# Side-chain edits in a minibinder against a Paenibacillus SnoaL-like protein

The target was a SnoaL-like protein from Paenibacillus: MNQAIIEKHMYSVWSETDREKRRATIDEVYAENCLIYDPLFQEPFQGHSRLMDLIDNVQNQFPESVFRIESYDFHHHAVRLHWSYGKSEESPLVTGEDFMLFEGDKIQTMYIYIDQLS

The starting design was a 90-residue minibinder: SLTPYEARALRLYREFRREFEEFTEEFGDEVKDAEDEDGKLYRFIRRQLRIIEEYVEEGDYEALYDSVFALVILIYAIRQLLERMEAKRQ

Predicted starting complex, target first:
């Protein structure tokens, strides 16, 4: 597994505020027909445009907060990534996980988990 | 009728509003005009509550549903702010 793709997923997509740069990196690291399952939304987000919509939703509400990698591991074509979200590492607002299934070097399917949900 | 996900968003909004109002009753005078990070966070949360509240008042449950991630984060944010303000009184 190429660690650079995992770093780009977090820091060049979910934490990237420049929408043109974010979209370019999405095109690079996510499969064209990717499926993103978010626990807060009934339907998955399919494809790059819908993924941009999801990320826009998050970033517009918390402009100074960013996602940070806490840890990850992987085996075969699956990655489990732990993240935090907030202005600082010391007091994150929320924490969670991305479970990602790859096709080649691209994220095909992602399940998002939010630790603060019950 | 609301979808199950819209209903959850409405329940989250009501929880957020209640916790924010309780916090404001206890700490509002200390924080609402404060220039430190706690005052800035309080005013940010208050502004987000007003935006989301307008969706509910207008019956725009699709917009409320689209705000559900923010609702989860805002609940956690007000709880962290509460913990910090209680610690300051020690």

Let's begin with the site, which was largely hydrophobic. The target offered L40 and F41 on one loop, F62 on another, and L93 and V94 on a strand. The binder's third helix supplied most of the contacts, with help from the first and second.

All structures here were predicted, and every effect on binding came from calculation rather than experiment. We'll compare each mutant with the baseline, meaning the best design up to that point.

## Y to N at position 76

On the binder's third helix, Y76 rested against the target's Q116. With asparagine there, predicted binding was essentially unchanged, and the baseline stayed. N76 touched the target's L93 and hydrogen-bonded to its backbone, while binder A70 lost contact with target Q61. The gains and losses may have cancelled.

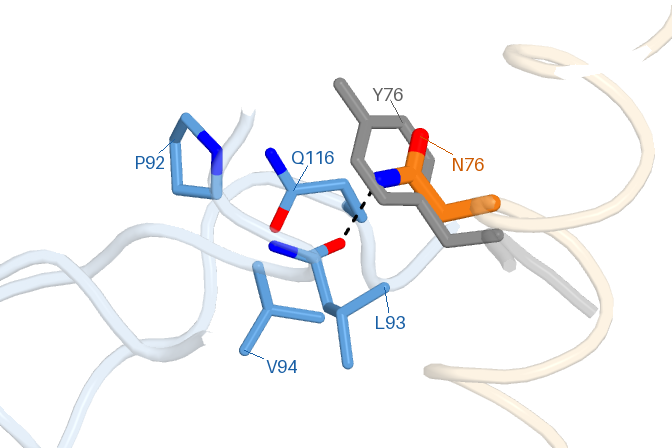
Y to N at position 76, with the old side chain gray, the new one orange, and target P92, L93, V94 and Q116 blue. These views use one predicted model apiece and draw its polar contacts as dashes; the text counts only contacts that most of the models share.

## L to I at position 74

Binder L74 leaned on the target's F62. The isoleucine mutant ranked worse and could not be placed reliably on the target. Branching close to the backbone may have suited this helical position less well.

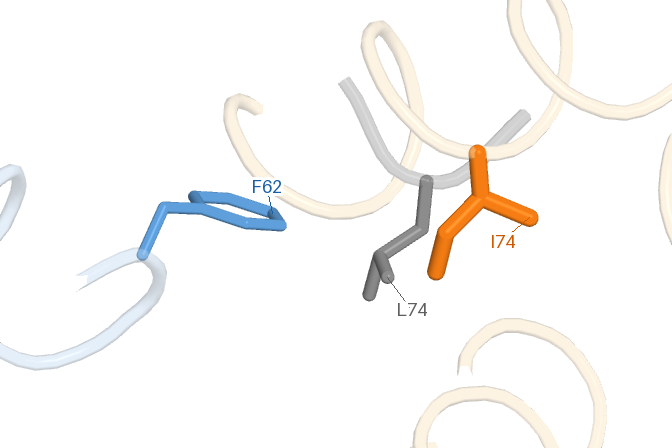
L to I at position 74, beside target F62.

## Q to L at position 48

Over on the second helix, Q48 only grazed the target's Q61. Leucine made a poorer predicted binder, with no dependable pose. So faint an original contact did not explain the loss.

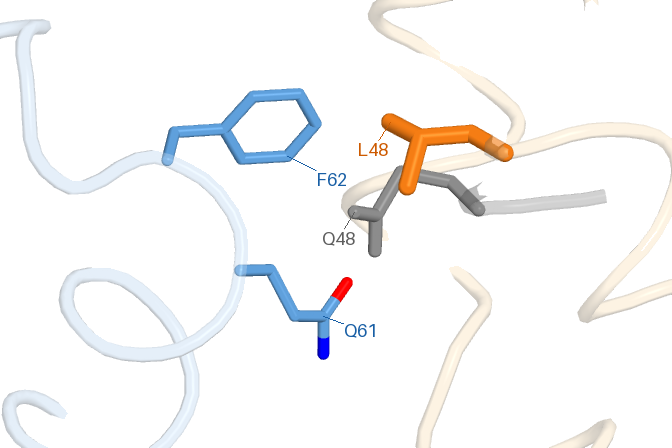
Q to L at position 48, near target Q61 and F62.

## D to N at position 66

Binder D66 used its backbone to hydrogen-bond with the target's N57. The asparagine mutant ranked about the same and was not kept. N66 retained that bond and added one to target Q61. Since these were backbone bonds, the side chain's charge probably mattered little.

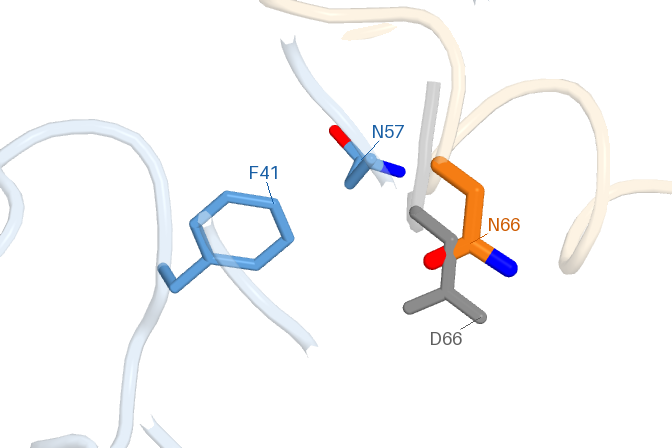
D to N at position 66, with target F41 and N57.

## V to N at position 68

Binder V68 sat against the target's L40 and F41. Asparagine left predicted binding about level, so valine stayed. N68 touched target L40 and bonded to its backbone, perhaps offsetting the lost contact with F41 and that between binder R8 and target L40.

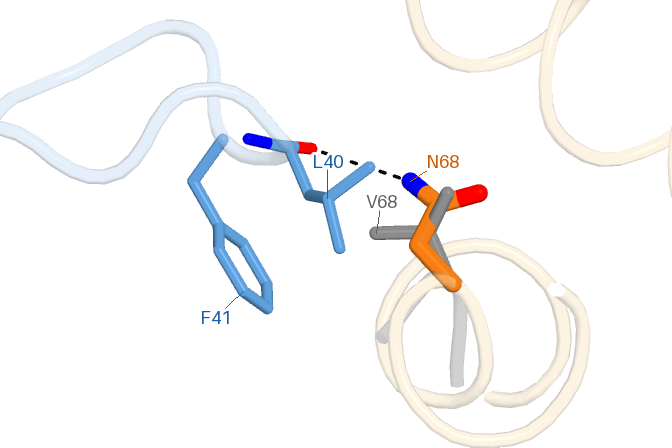
V to N at position 68, beside target L40 and F41.

## Y to R at position 5, V to Y at position 72, Q to F at position 80

Binder Y5 covered target L40, F41 and Q42, V72 met target L40 and L117, and Q80 bonded to the backbone of target P92. Together, the edits reduced predicted binding and left the pose uncertain. Lost packing, crowding or a lost hydrogen bond could each have contributed.

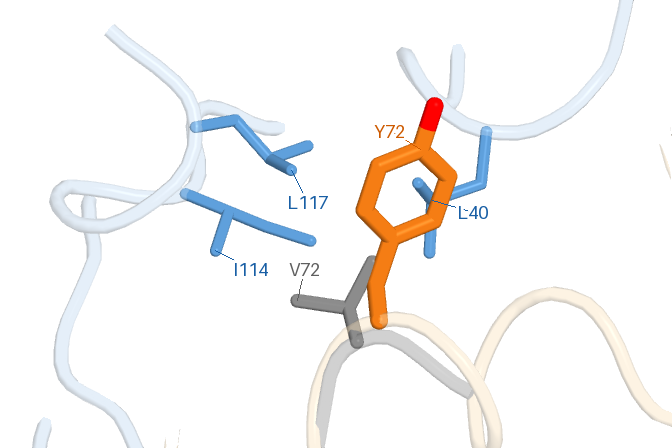
V to Y at position 72, among target L40, I114 and L117.

## F to I at position 44, A to V at position 70, L to V at position 74

All three original residues touched the target's F62, and A70 also met its Q61. By the model, this mutant was less likely to bind, and no trustworthy complex emerged. The new branched side chains may have fitted poorly around F62, though we can't single one out.

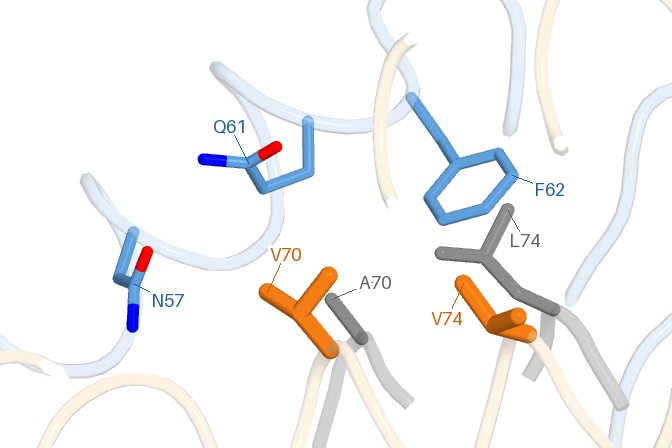
A to V at position 70 and L to V at position 74, with target N57, Q61 and F62.

## Q to L at position 48, S to Q at position 67, F to I at position 69

Binder Q48 and S67 merely brushed target Q61, whereas F69 nestled among target L40, V58 and I114. The combination ranked worse, without a reliable pose. Recall that the edit at position 48 had ranked worse alone, so we can't simply blame the missing ring.

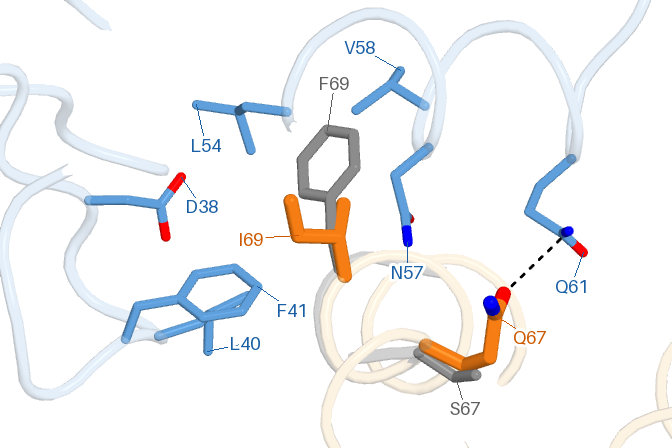
F to I at position 69 and S to Q at position 67, with target residues including L40, V58 and Q61.

## F to Q at position 44

From the second helix, F44 reached the target's F62. Glutamine made no real difference to the ranking and was not adopted. Q44 still lay against F62, suggesting that this contact did not require an aromatic partner.

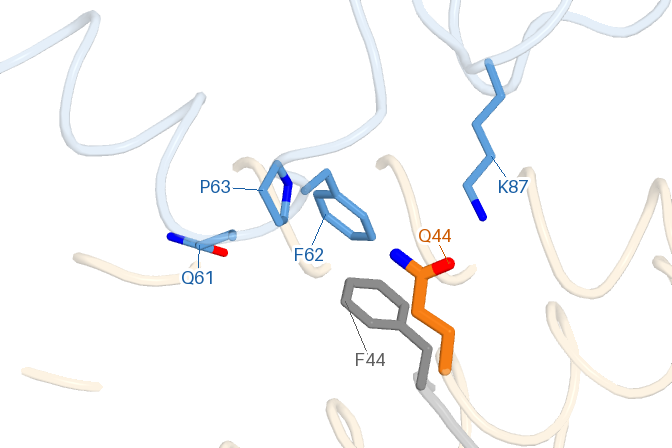
F to Q at position 44, near target Q61, F62, P63 and K87.

## I to H at position 73

Binder I73 faced the target's F62, Y85, L93 and V94. Predicted binding fell with histidine, and the binder's placement became unclear. A bulky, polar ring was probably a poor match for that hydrophobic cluster.

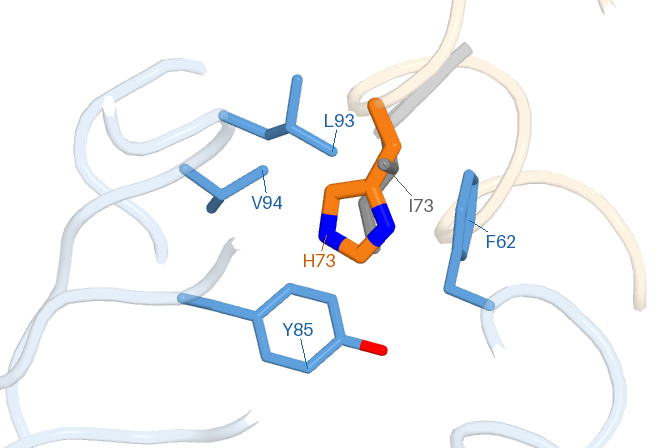
I to H at position 73, facing target F62, Y85, L93 and V94.

## F to M at position 69

Here the only change was to F69, the binder's ring against target L40, V58 and I114. Methionine gave a poorer predicted binder whose contacts could not be assigned confidently. Both residues are hydrophobic, so the ring's flat, rigid shape likely mattered.

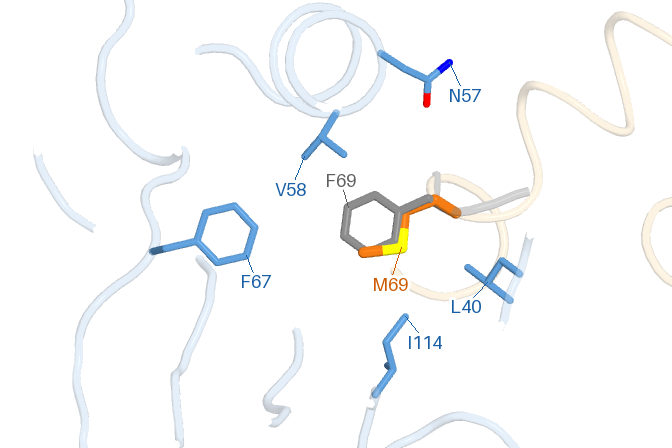
F to M at position 69, among target L40, N57, V58, F67 and I114.

## I to A at position 73

Now back to binder I73 and its target neighbours F62, Y85, L93 and V94. The alanine mutant ranked better and became the baseline. A73 kept contact with F62 and L93, and binder F69 newly reached target V94. A smaller side chain may have let the helix settle, which would also fit the histidine result.

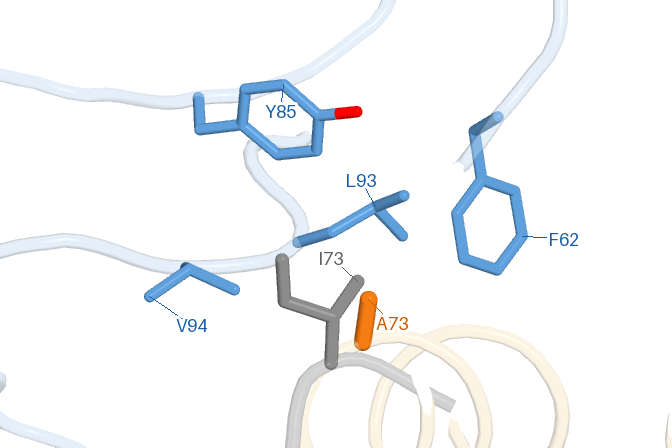
I to A at position 73, facing target F62, Y85, L93 and V94.

## Y to Q at position 5

On the first helix, Y5 lay across the target's L40, F41 and Q42. With glutamine, the design was far less likely to bind, by the model, and had no convincing pose. Presumably a flexible polar chain could not replace a broad ring on this loop.

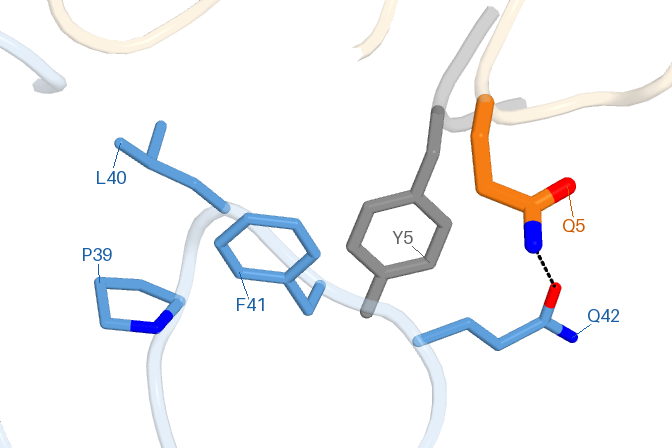
Y to Q at position 5, beside target P39, L40, F41 and Q42.

## Y to S at position 76

Binder Y76 still rested on target Q116. Serine improved predicted binding greatly and was carried forward. S76 touched target L93 and hydrogen-bonded to its backbone, while binder V72 gained contact with target V94.

Asparagine had made the same bond without benefit, so the bond alone was an unlikely explanation. Serine's smaller size may have allowed a closer fit, although this baseline also differed in carrying A73.

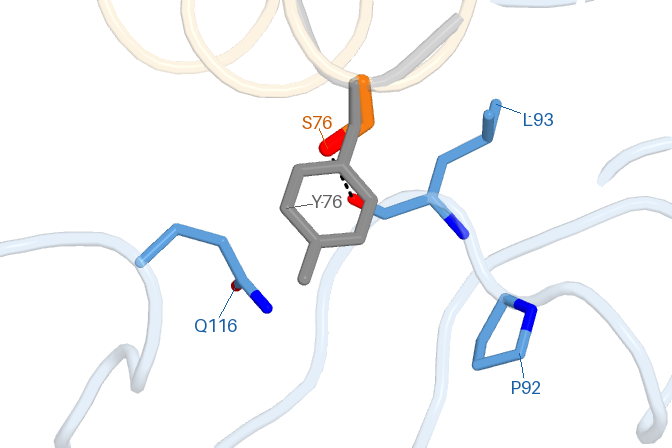
Y to S at position 76, with target P92, L93 and Q116.

## V to S at position 68

In this baseline, binder V68 touched only the target's L40. Serine produced a better predicted binder and was kept. S68 touched the same residue, so the contacts did not explain the gain.

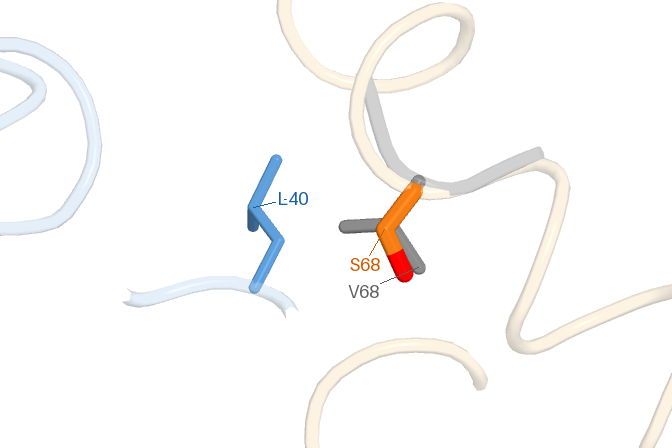
V to S at position 68, beside target L40.

## F to H at position 44

Binder F44 now contacted both F62 and P63 of the target. The histidine mutant ranked about level, and phenylalanine stayed. H44 kept F62 and bonded to the backbone of target Q61, but it lost P63, and binder F69 lost contact with Q61. It looked like an even trade.

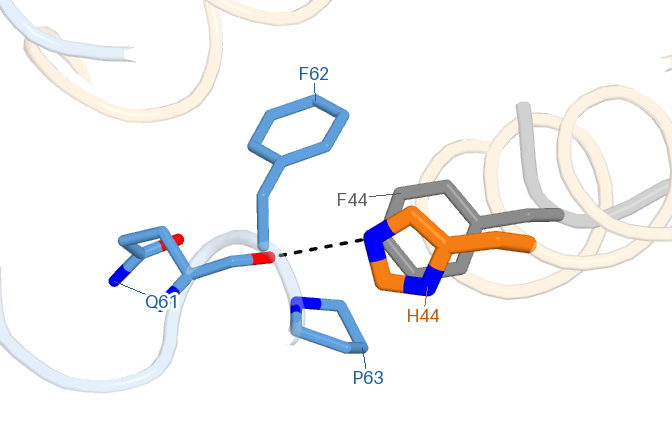
F to H at position 44, near target Q61, F62 and P63.

## Y to F at position 5, F to Y at position 69, L to F at position 74

Binder Y5 covered the target's L40 loop, and L74 met target F62. By now F69 touched target L40, V58, Q61, F67, Y85 and V94. This mutant ranked far worse.

F5 and F74 kept their predecessors' partners. Y69 hydrogen-bonded to target D38 and gained F41 and I114, giving up Q61, F67, Y85 and V94. Binder R8 and V72 also lost target L117 and V94, respectively. The added hydroxyl may have drawn the ring out of place, but no edit was tested alone.

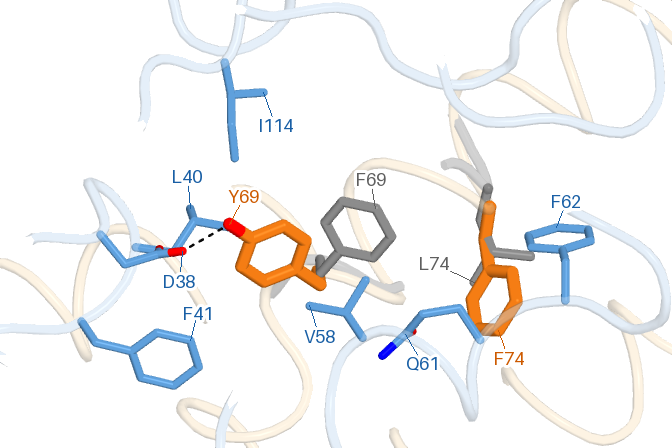
F to Y at position 69 and L to F at position 74, with target residues including D38, L40, V58 and F62.

## Y to V at position 65, A to L at position 70, V to I at position 72

Binder Y65 lay on target F41 and bonded to the backbone of target Q42. A70 scarcely reached target Q61 and F62, while V72 met target V94 and Q116. Predicted binding improved, and all three edits were kept.

V65 held F41 without the hydrogen bond, L70 settled against Q61, and I72 added target L117. Binder L41 gained target F62, while binder F69 lost Q61. Fuller packing may have outweighed the losses, but the credit belonged to the set.

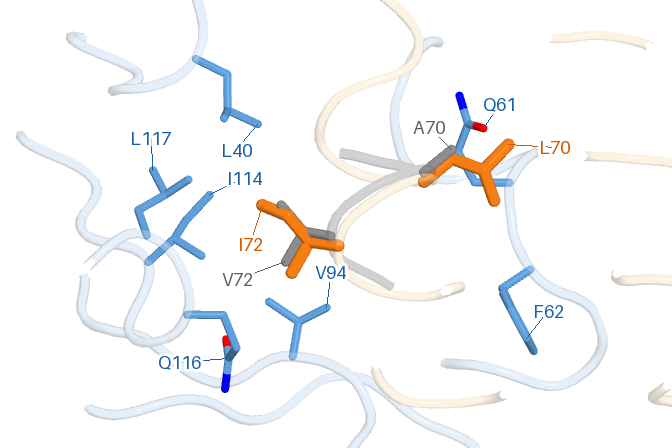
V to I at position 72 and A to L at position 70, with target residues including Q61, V94, Q116 and L117.

## What this target wants from a binder

That mutant was the best overall, and it ranked far better than the start: SLTPYEARALRLYREFRREFEEFTEEFGDEVKDAEDEDGKLYRFIRRQLRIIEEYVEEGDYEALVDSSFLLIALISAIRQLLERMEAKRQ

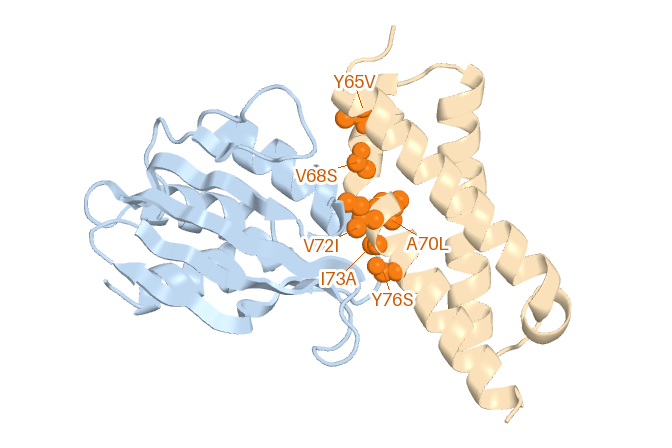
The final complex, with the target pale blue, the binder pale orange, and side chains that differ from the start as orange spheres.

So what should you take away? The predictions favored two aromatic anchors on the binder: Y5 across the target's L40, F41 and Q42, and F69 among its L40, V58, F67, Y85 and V94. They also favored small residues facing the target's L93, namely alanine at position 73 and a hydrogen-bonding serine at 76, along with serine at 68 beside target L40.

Around these, the model preferred leucine at 74 against target F62, and V65, L70 and I72 as a group. Binder positions 44 and 66 tolerated the polar replacements tried, and R8 and Q80 retained hydrogen bonds to the target's backbone.

The predictions argued against glutamine at 5, leucine at 48, methionine at 69, histidine at 73 and isoleucine at 74. Isoleucine and tyrosine at 69 were also suspect, though they appeared only alongside other edits.